Scientist: A histidine stands out on one helix of this site, surrounded by leucines and methionines. The target is an ABM domain-containing protein from Limnohabitans, and the binder is a nanobody, numbered sequentially along its chain.

Target: MHLYTRSVHVKNDASISAAIRFATEVCAYVNKTYSTKMRFGIEAFGHAKVHWFMDFDSVDQSLAMHQKMLLDHDFQSLLGKGKDLWVEGSLKDRLVRMVP

Starting nanobody: DVQLVESGGGLVQPGGSLRLSCAASGDTDGLLIMGWYRQAPGKQRELVATITVSGSTNYADSVKGRFTISRDNAKNTVYLQMNSLRPEDTAVYYCNAQRFRLFSPSKQYWGQGTLVTVSS

Backbone model:
């Protein structure tokens, strides 16, 4: 079992409401299209950050989904809607092996 | 940042063998795919083989059965065992590592390359 996480800082000029709407739309698309249970949250205290979470059975499953997402033009177009929300260089992707 | 350093290239006769090594250093967390590409003079860089951190492999058809990729995750090192070498395997061999991204293209890192020459 592996936990995928992504975190990213919302720009000072960007609305946290706009970031929440975007993250909501991304999760809705991914969950419908790929039959997943992706979820997101915002930092409870301090700086505006969005966190996404999704479970994978294996590293190989995550790599296979990555390939599908890159070829999904509708998804890539959706991601483009959020291009101006984030602090450049603040994106961090992690894949954590969960220990039972 | 990630640095990739290849070694093991050289001159070998047809039918011979070579073993390439590539060591990754720096910020090596998240390098889920490592592999080898090659570029012959006047040609585009082409995939030779890849291996995931879990050990799943992929080979170009032209090298299947002759080349074997392997990986030592603790050392962040990838190896390419090249057997039954042919003149058409002559190329600069580049190590490649890919940092995982789910939604977007993986960040890729390249070594400077090591020359393999297969000639009588």
């Amino acid at each position: 079992m592996h936990l995928y996480t992504r975190s990213v800082h919302v720009k000072n000029d960007a609305s946290i409401s706009a970031a929440i709407r975007f993250a909501t739309e991304v999760c809705a698309y991914v969950n419908k299209t790929y039959s997943t249970k992706m979820r997101f949250g915002i930092e409870a205290f301090g700086h505006a950050k969005v966190h996404w979470f999704m479970d994978f059975d294996s590293v190989d499953q995550s790599l296979a989904m990555h390939q599908k997402m890159l070829l999904d033009h509708d998804f890539q177009s959706l991601l483009g809607k959020g291009k101006d929300l984030w602090v450049e260089g603040s994106l961090k992707d992690r894949l954590v092996r969960m220990v039972p | 940042d990630v640095q990739l350093v290849e070694s093991g290239g050289g001159l070998v006769q047809p039918g011979g063998s070579l073993r390439l090594s590539c060591a990754a250093s720096g910020d090596t967390d998240g390098l889920l795919i490592m592999g080898w590409y090659r570029q012959a003079p006047g040609k585009q860089r082409e995939l030779v083989a890849t291996i995931t951190v879990s050990g799943s492999t992929n080979y170009a058809d032209s090298v299947k059965g002759r080349f074997t990729i392997s990986r030592d995750n603790a050392k962040n090192t990838v190896y390419l065992q090249m057997n039954s070498l042919r003149p058409e395997d002559t190329a600069v061999y580049y190590c490649n590592a890919q940092r995982f991204r789910l939604f977007s293209p993986s960040k890729q890192y390249w070594g400077q390359g090591t020359l393999v020459t297969v000639s009588s």

How do they meet?

Colleague: All structures and effects here come from computer prediction, so real binding may differ. The histidine, target H66, hydrogen-bonds to the binder's CDR3 loop. In that loop, L102 lies against target Y4, F56 and M65, while F103 fills a largely hydrophobic pocket. CDR1 and CDR2 rest on target L63.

Scientist: Are L32S and F103L together predicted to improve binding, or are they a liability?

Colleague: A liability. Originally L32, in CDR1, touches target L63, and F103 reaches target R6, V26, M38, M69, F75 and L79. Both swaps reduce hydrophobic surface, which may be why the variant has no reliable pose.

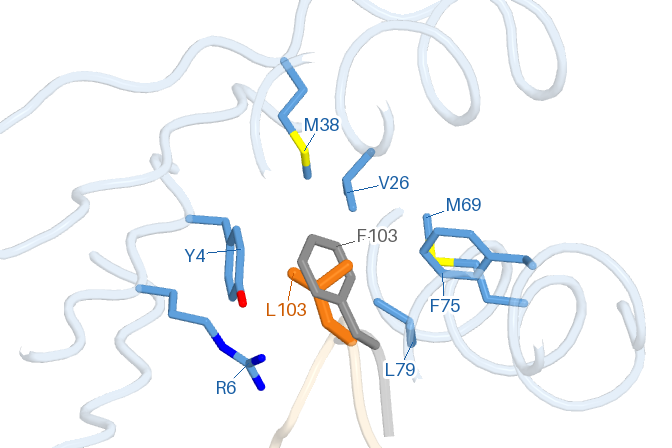
F103L near target M38, M69 and F75, with the old side chain gray, the new one orange and target residues blue. Each close-up shows one of several predicted models, with close polar atoms joined by dashes; only those that persist from model to model count as bonds in the text.

Scientist: Suppose we swap in S56N, F103D and P105E. Is that an expected upgrade for binding?

Colleague: No, a downgrade, and the placement is again uncertain. S56 only grazes target D60, but F103 fills the pocket and P105 leans on target L70. Putting carboxylates on those greasy surfaces probably costs too much lost hydration.

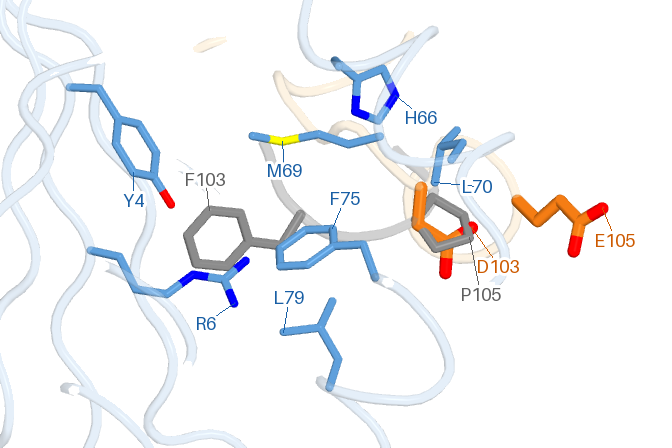
F103D and P105E laid onto the earlier pose, near target M69, L70 and F75.

Scientist: Is the N58L, R101G, S104T variant predicted to bind more strongly or more weakly than the start?

Colleague: More strongly, so it becomes the working design. The pose shifts. In CDR2, L58 packs against target Q67 and L71, where asparagine had no steady partner, and framework L47 gains target L70 and L71. G101 gives up arginine's contact with target L91 but keeps the backbone bond to H66. Position 104 trades its bond to target H66 for bonds to R6. Wider hydrophobic coverage of the helix may help, though no swap is isolated.

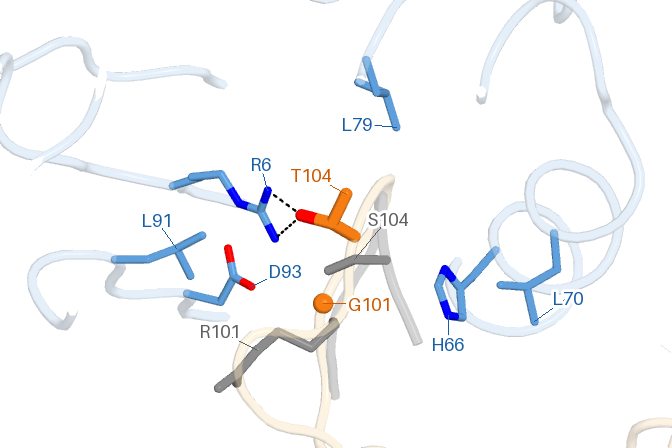
R101G and S104T near target R6, H66 and L91.

Scientist: Would I33F, T57N and L102T be expected to raise or lower binding?

Colleague: Neither, most likely, so the working design stays. F33 adds target Q67 to isoleucine's L63 and H66, and position 57 remains peripheral. The smaller T102 keeps target Y4 and M65 but loses M54 and F56. Gains and losses may cancel.

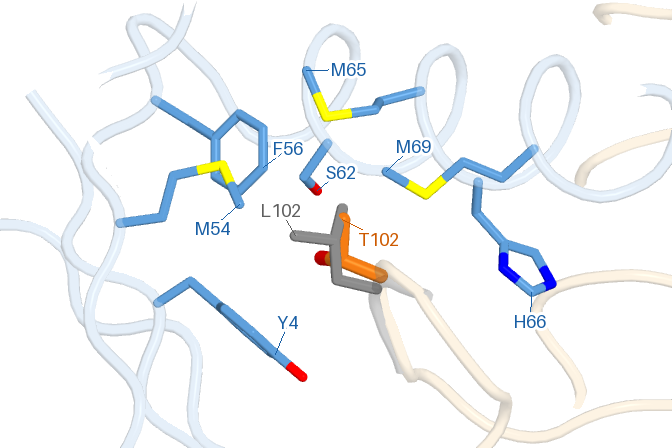
L102T near target Y4, M54, F56 and M65.

Scientist: Is complex formation predicted to be favoured or disfavoured by Y59E and T104P?

Colleague: Favoured, and both are carried forward. Position 59 only brushes target L71 either way. P104 exchanges threonine's hydrogen bonds to target R6 for packing against H66, M69 and L70. Its nonpolar ring suits that surface and may stiffen the loop, although E59 could contribute too.

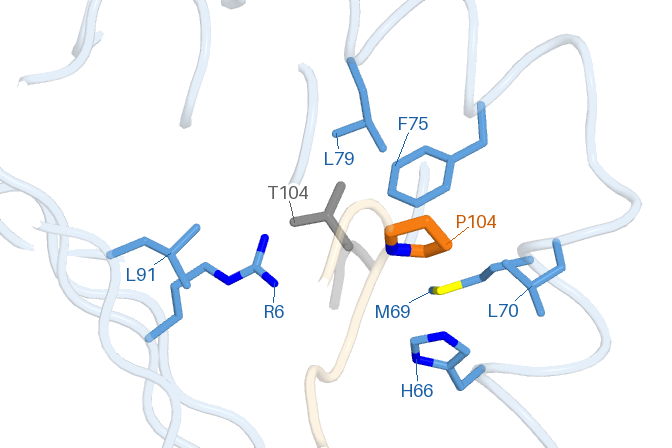
T104P near target R6, H66, M69 and L70.

Scientist: Do L32F, V53L and F103N help predicted binding or hurt it?

Colleague: They hurt it. Position 32 still touches target L63, while 53 loses its marginal contact there. N103 keeps target F75 and L79 but no longer reaches V26, M38, W52 or M69. A short polar amide probably leaves the pocket underfilled.

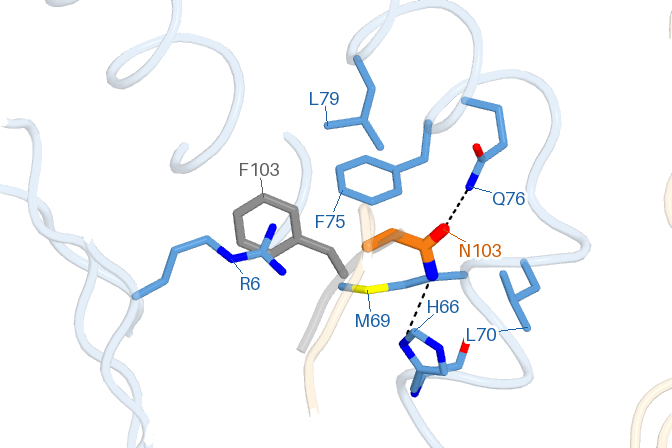
F103N near target M69, F75 and L79.

Scientist: Suppose we try T52L, G101R and L102Y. Would the predictions call that an upgrade?

Colleague: No, a large downgrade, with no dependable pose. In the working design, T52 sits against target L63 and Q67, G101 bonds to H66, and L102 nestles among Y4, M38, M54 and F56. All three replacements are bigger, so crowding is plausible.

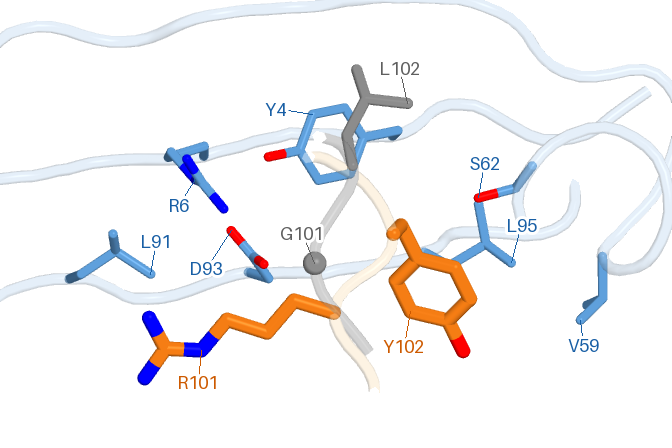
L102Y and G101R near target Y4, L91 and D93.

Scientist: Is the S56R, P104S, P105G variant a stronger or weaker binder in the predictions?

Colleague: Weaker. R56 keeps serine's backbone bond to target Q67 and adds a salt bridge to D60. However, S104 replaces proline's packing on target H66, M69 and L70 with a backbone bond to R6, and position 105 remains marginal. Removing two prolines may loosen the loop more than the salt bridge can repay.

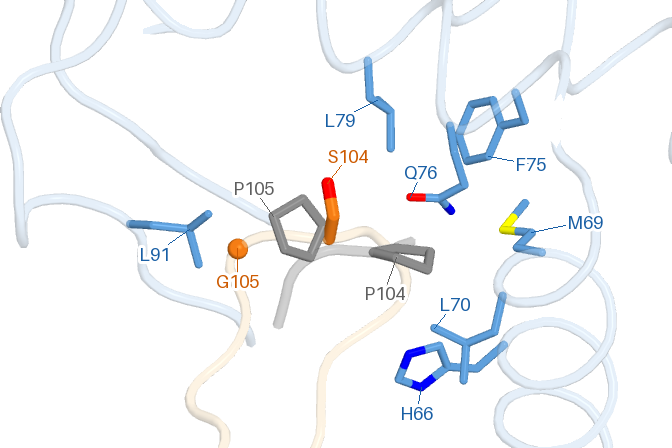
P104S and P105G near target H66, M69 and L70.

Scientist: Should we expect G101R, L102M and S106T to raise or lower binding?

Colleague: Lower it, most likely by a lot. R101 adds contacts with target L91 and D93, but M102 loses leucine's M38 and M54, and the unchanged F103 loses V26 and W52. Position 106 hardly engages either way. The loop's hydrophobic tip seems less well seated.

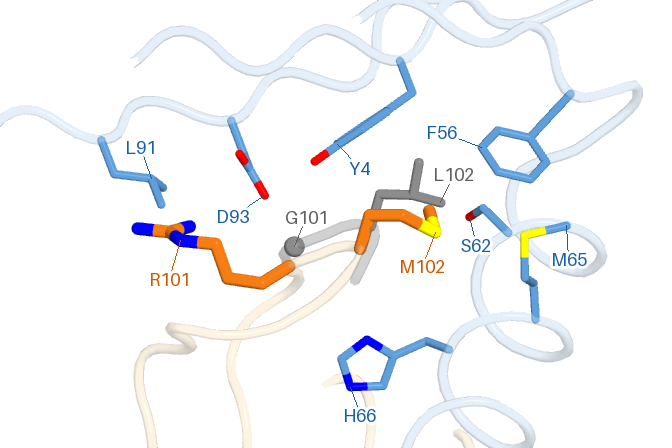
L102M and G101R near target Y4, F56, L91 and D93.

Scientist: Do the predictions favour or disfavour the complex with G101F, L102K and F103H?

Colleague: They disfavour it. The pose moves, and F101 lies against target R94 and L95, without glycine's bond to H66. Neither K102 nor H103 holds a steady contact, whereas leucine and phenylalanine had many. Charged or polar side chains appear poorly suited to those hydrophobic recesses.

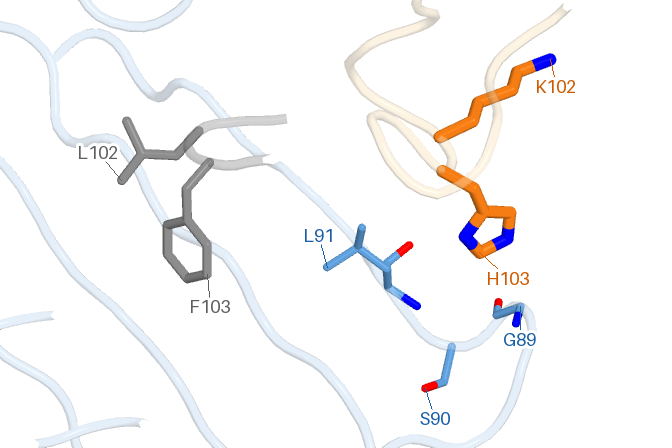
F103H and L102K, with the old binder laid onto the new pose, near target G89, S90 and L91.

Scientist: Are L102F, F103H and P104S an improvement for predicted binding, or a liability?

Colleague: A liability. F102 keeps target Y4 and F56 but exchanges M38 and M54 for H66 and M69. H103 hydrogen-bonds to target R6 and touches L79, losing the rest of the pocket, and S104 loses proline's packing. Histidine's smaller, polar ring seems a poor substitute for phenylalanine.

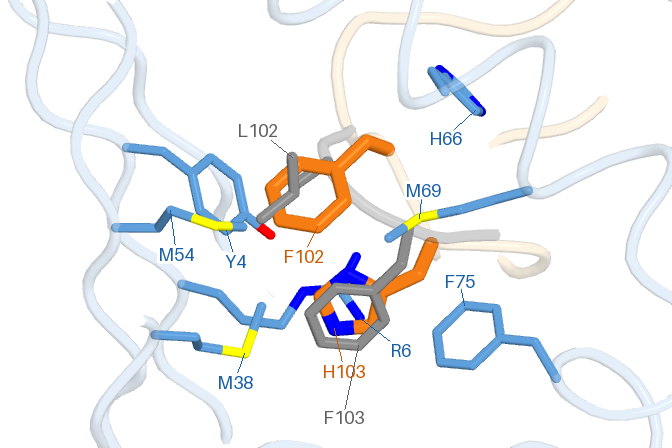
L102F and F103H near target Y4, R6, M38 and F75.

Scientist: Suppose S56R, L58N and G101R go in. Is that a predicted upgrade?

Colleague: No, a downgrade. R101 again reaches target L91 and D93, but this time R56 finds no steady partner. N58 loses leucine's hold on target Q67 and L71, and binder L47 comes away from L70 and L71. That suggests this second hydrophobic patch matters.

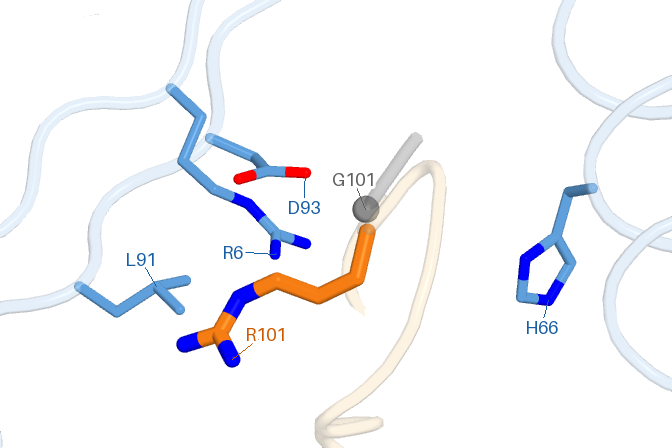
G101R near target H66, L91 and D93.

Scientist: Does the T57Q, G101T, P104L variant come out stronger or weaker?

Colleague: Much weaker, by prediction. Position 57 still only skims target Q67. T101 replaces glycine's backbone bond to target H66 with bonds to R6 and D93, while L104 bonds to R6 and loses proline's packing on the helix. Glycine and proline have unusual backbone preferences, so replacing both may distort the turn.

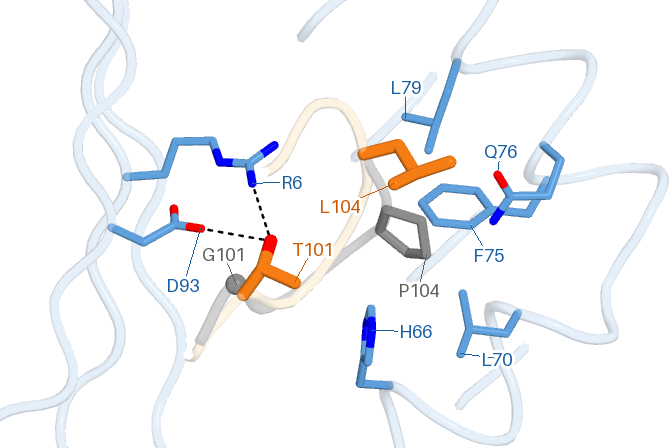
P104L and G101T near target R6, H66, L70 and D93.

Scientist: Would T50S, L102F and P105L be expected to raise or lower binding?

Colleague: Lower it, most likely. S50 preserves threonine's hydrogen bond to target Q67. F102 trades target M38 for S62 and H66, L105 loses proline's faint contacts, and neighbouring F103 slips off target L79. The larger ring may displace the loop, but these modest changes don't clearly explain the result.

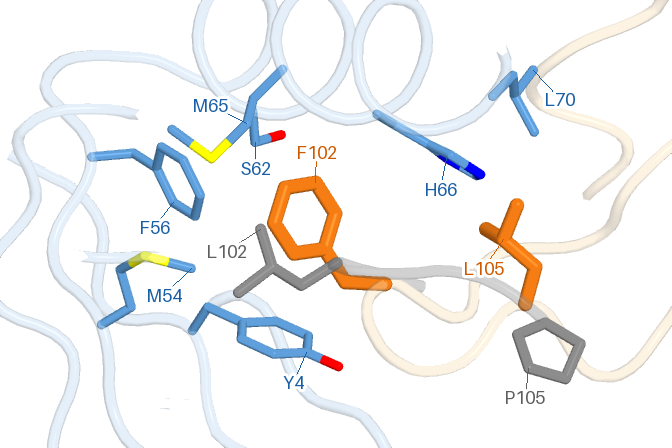
L102F and P105L near target Y4, F56, H66 and L70.

Scientist: Is the modelled complex favoured or disfavoured by I33M and P104S?

Colleague: Disfavoured. M33 keeps target H66 and moves from L63 to Q67. S104 makes only glancing contacts where proline packed closely, and F103 loses its backbone bond to target R6. Serine may offer too little surface or restraint here.

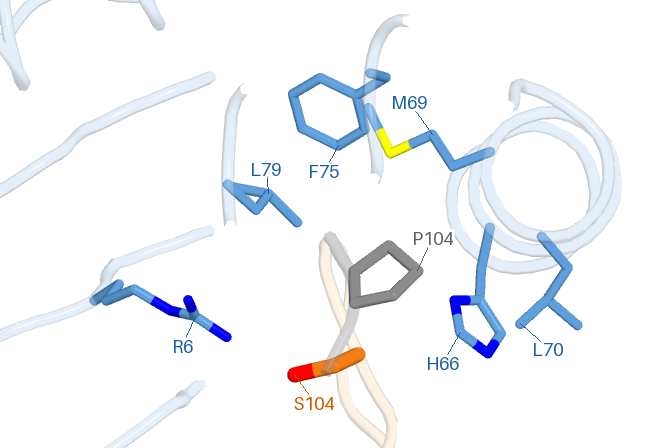
P104S near target R6, H66, M69 and L70.

Scientist: Do I33T, L102F and P104V improve predicted binding or impair it?

Colleague: They impair it severely, and no trustworthy pose emerges. I33 had covered target L63 and H66, L102 the patch around Y4, and P104 the helix at M69 and L70. Changing the polarity or shape of all three may spoil the fit.

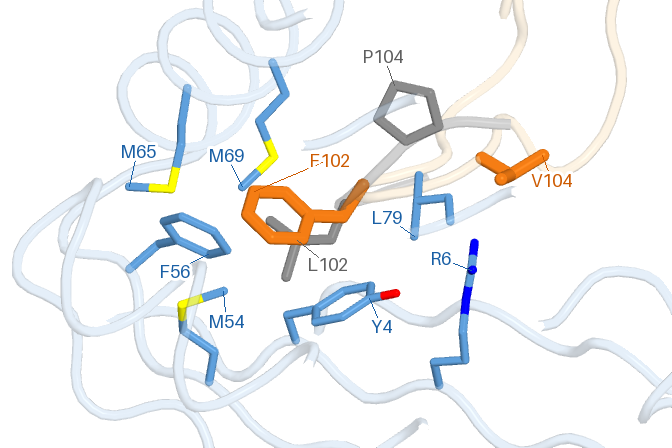
L102F and P104V near target Y4, F56 and M69.

Scientist: Suppose we swap in I33M, P104T and S106G. Is that an expected upgrade?

Colleague: Yes, and it becomes the working design. M33 again lies against target H66 and Q67. T104 gives up proline's packing for a hydrogen bond to target R6, and G106 drops serine's slight contact with H66. The I33M, P104S variant lost ground, so the difference lies with threonine at 104, glycine at 106, or both. Threonine's branching may hold its hydroxyl in place, while glycine may let the loop settle.

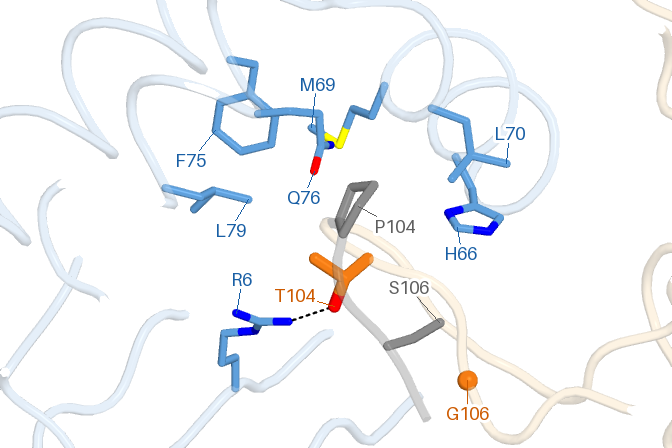
P104T and S106G near target R6, H66 and L70.

Scientist: Is the T50D, Q98R, F100M variant predicted to be stronger or weaker than that?

Colleague: Far weaker. D50 still bonds to target Q67 but brings a charge against L70. R98 loses glutamine's hydrogen bond to target H66, and binder L102 loses its bond there too. M100 keeps target Y4 and L95 without phenylalanine's reach to D93 and R94. Disruption around the histidine is a plausible cause.

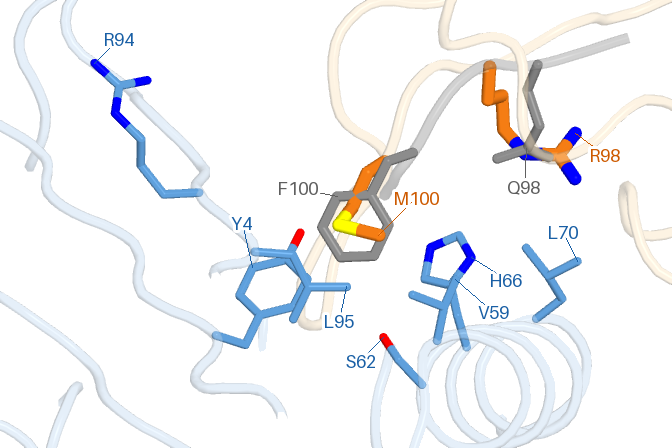
F100M and Q98R near target Y4, H66 and L95.

Scientist: Would G101S, L102K and T104I be expected to raise or lower binding?

Colleague: Lower it sharply, and the pose is unresolved. The working design's G101 and L102 bond to target H66, and T104 to R6. Isoleucine lacks threonine's hydroxyl, and lysine would bring charge to the hydrophobic patch around target F56 and M65, so several losses may combine.

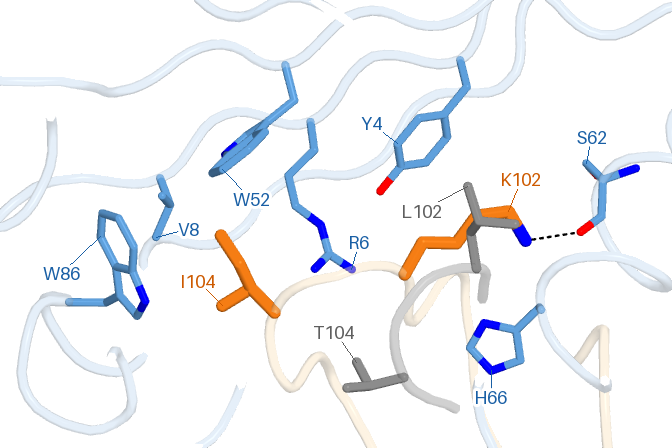
L102K and T104I near target Y4, R6 and H66.

Scientist: Which design is best overall?

Colleague: The one carrying I33M, N58L, Y59E, R101G, S104T and S106G. It is predicted to bind far better than the start, with moderate confidence in the interface.

Final nanobody: DVQLVESGGGLVQPGGSLRLSCAASGDTDGLLMMGWYRQAPGKQRELVATITVSGSTLEADSVKGRFTISRDNAKNTVYLQMNSLRPEDTAVYYCNAQRFGLFTPGKQYWGQGTLVTVSS

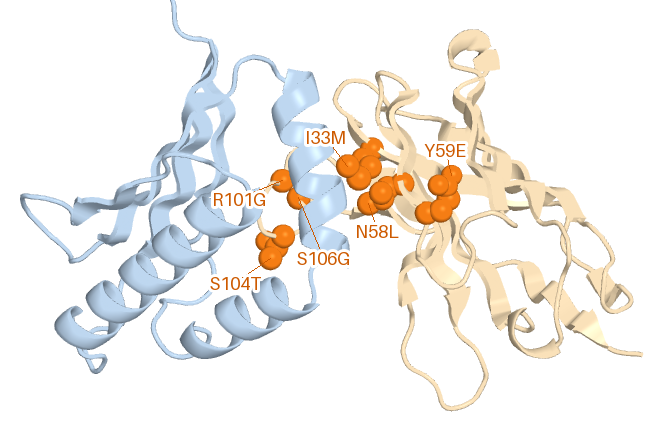
The final complex, with the target pale blue, the binder pale orange and side chains that differ from the start as orange spheres.

Scientist: What does this target want from a binder?

Colleague: The predictions favour a hydrophobic CDR3 tip, with phenylalanine at 103 in the pocket of target V26, M38, M69, F75 and L79, leucine at 102 against target Y4, F56 and M65, and F100 alongside. Target H66 takes hydrogen bonds from binder Q98 and the backbone at 101 and 102, with glycine preferred at 101. Position 104 suits threonine bonding to target R6, or proline packing on the helix. Binder L47 and L58 cover the patch around target L70 and L71, while T50 bonds to Q67.

The predictions discourage smaller or polar residues at 103, lysine or aromatics at 102, and side chains at 101. Those lessons come from combined swaps, so each is an inference. An added salt bridge or hydrogen bond does not appear to make up for unseating the loop's tip.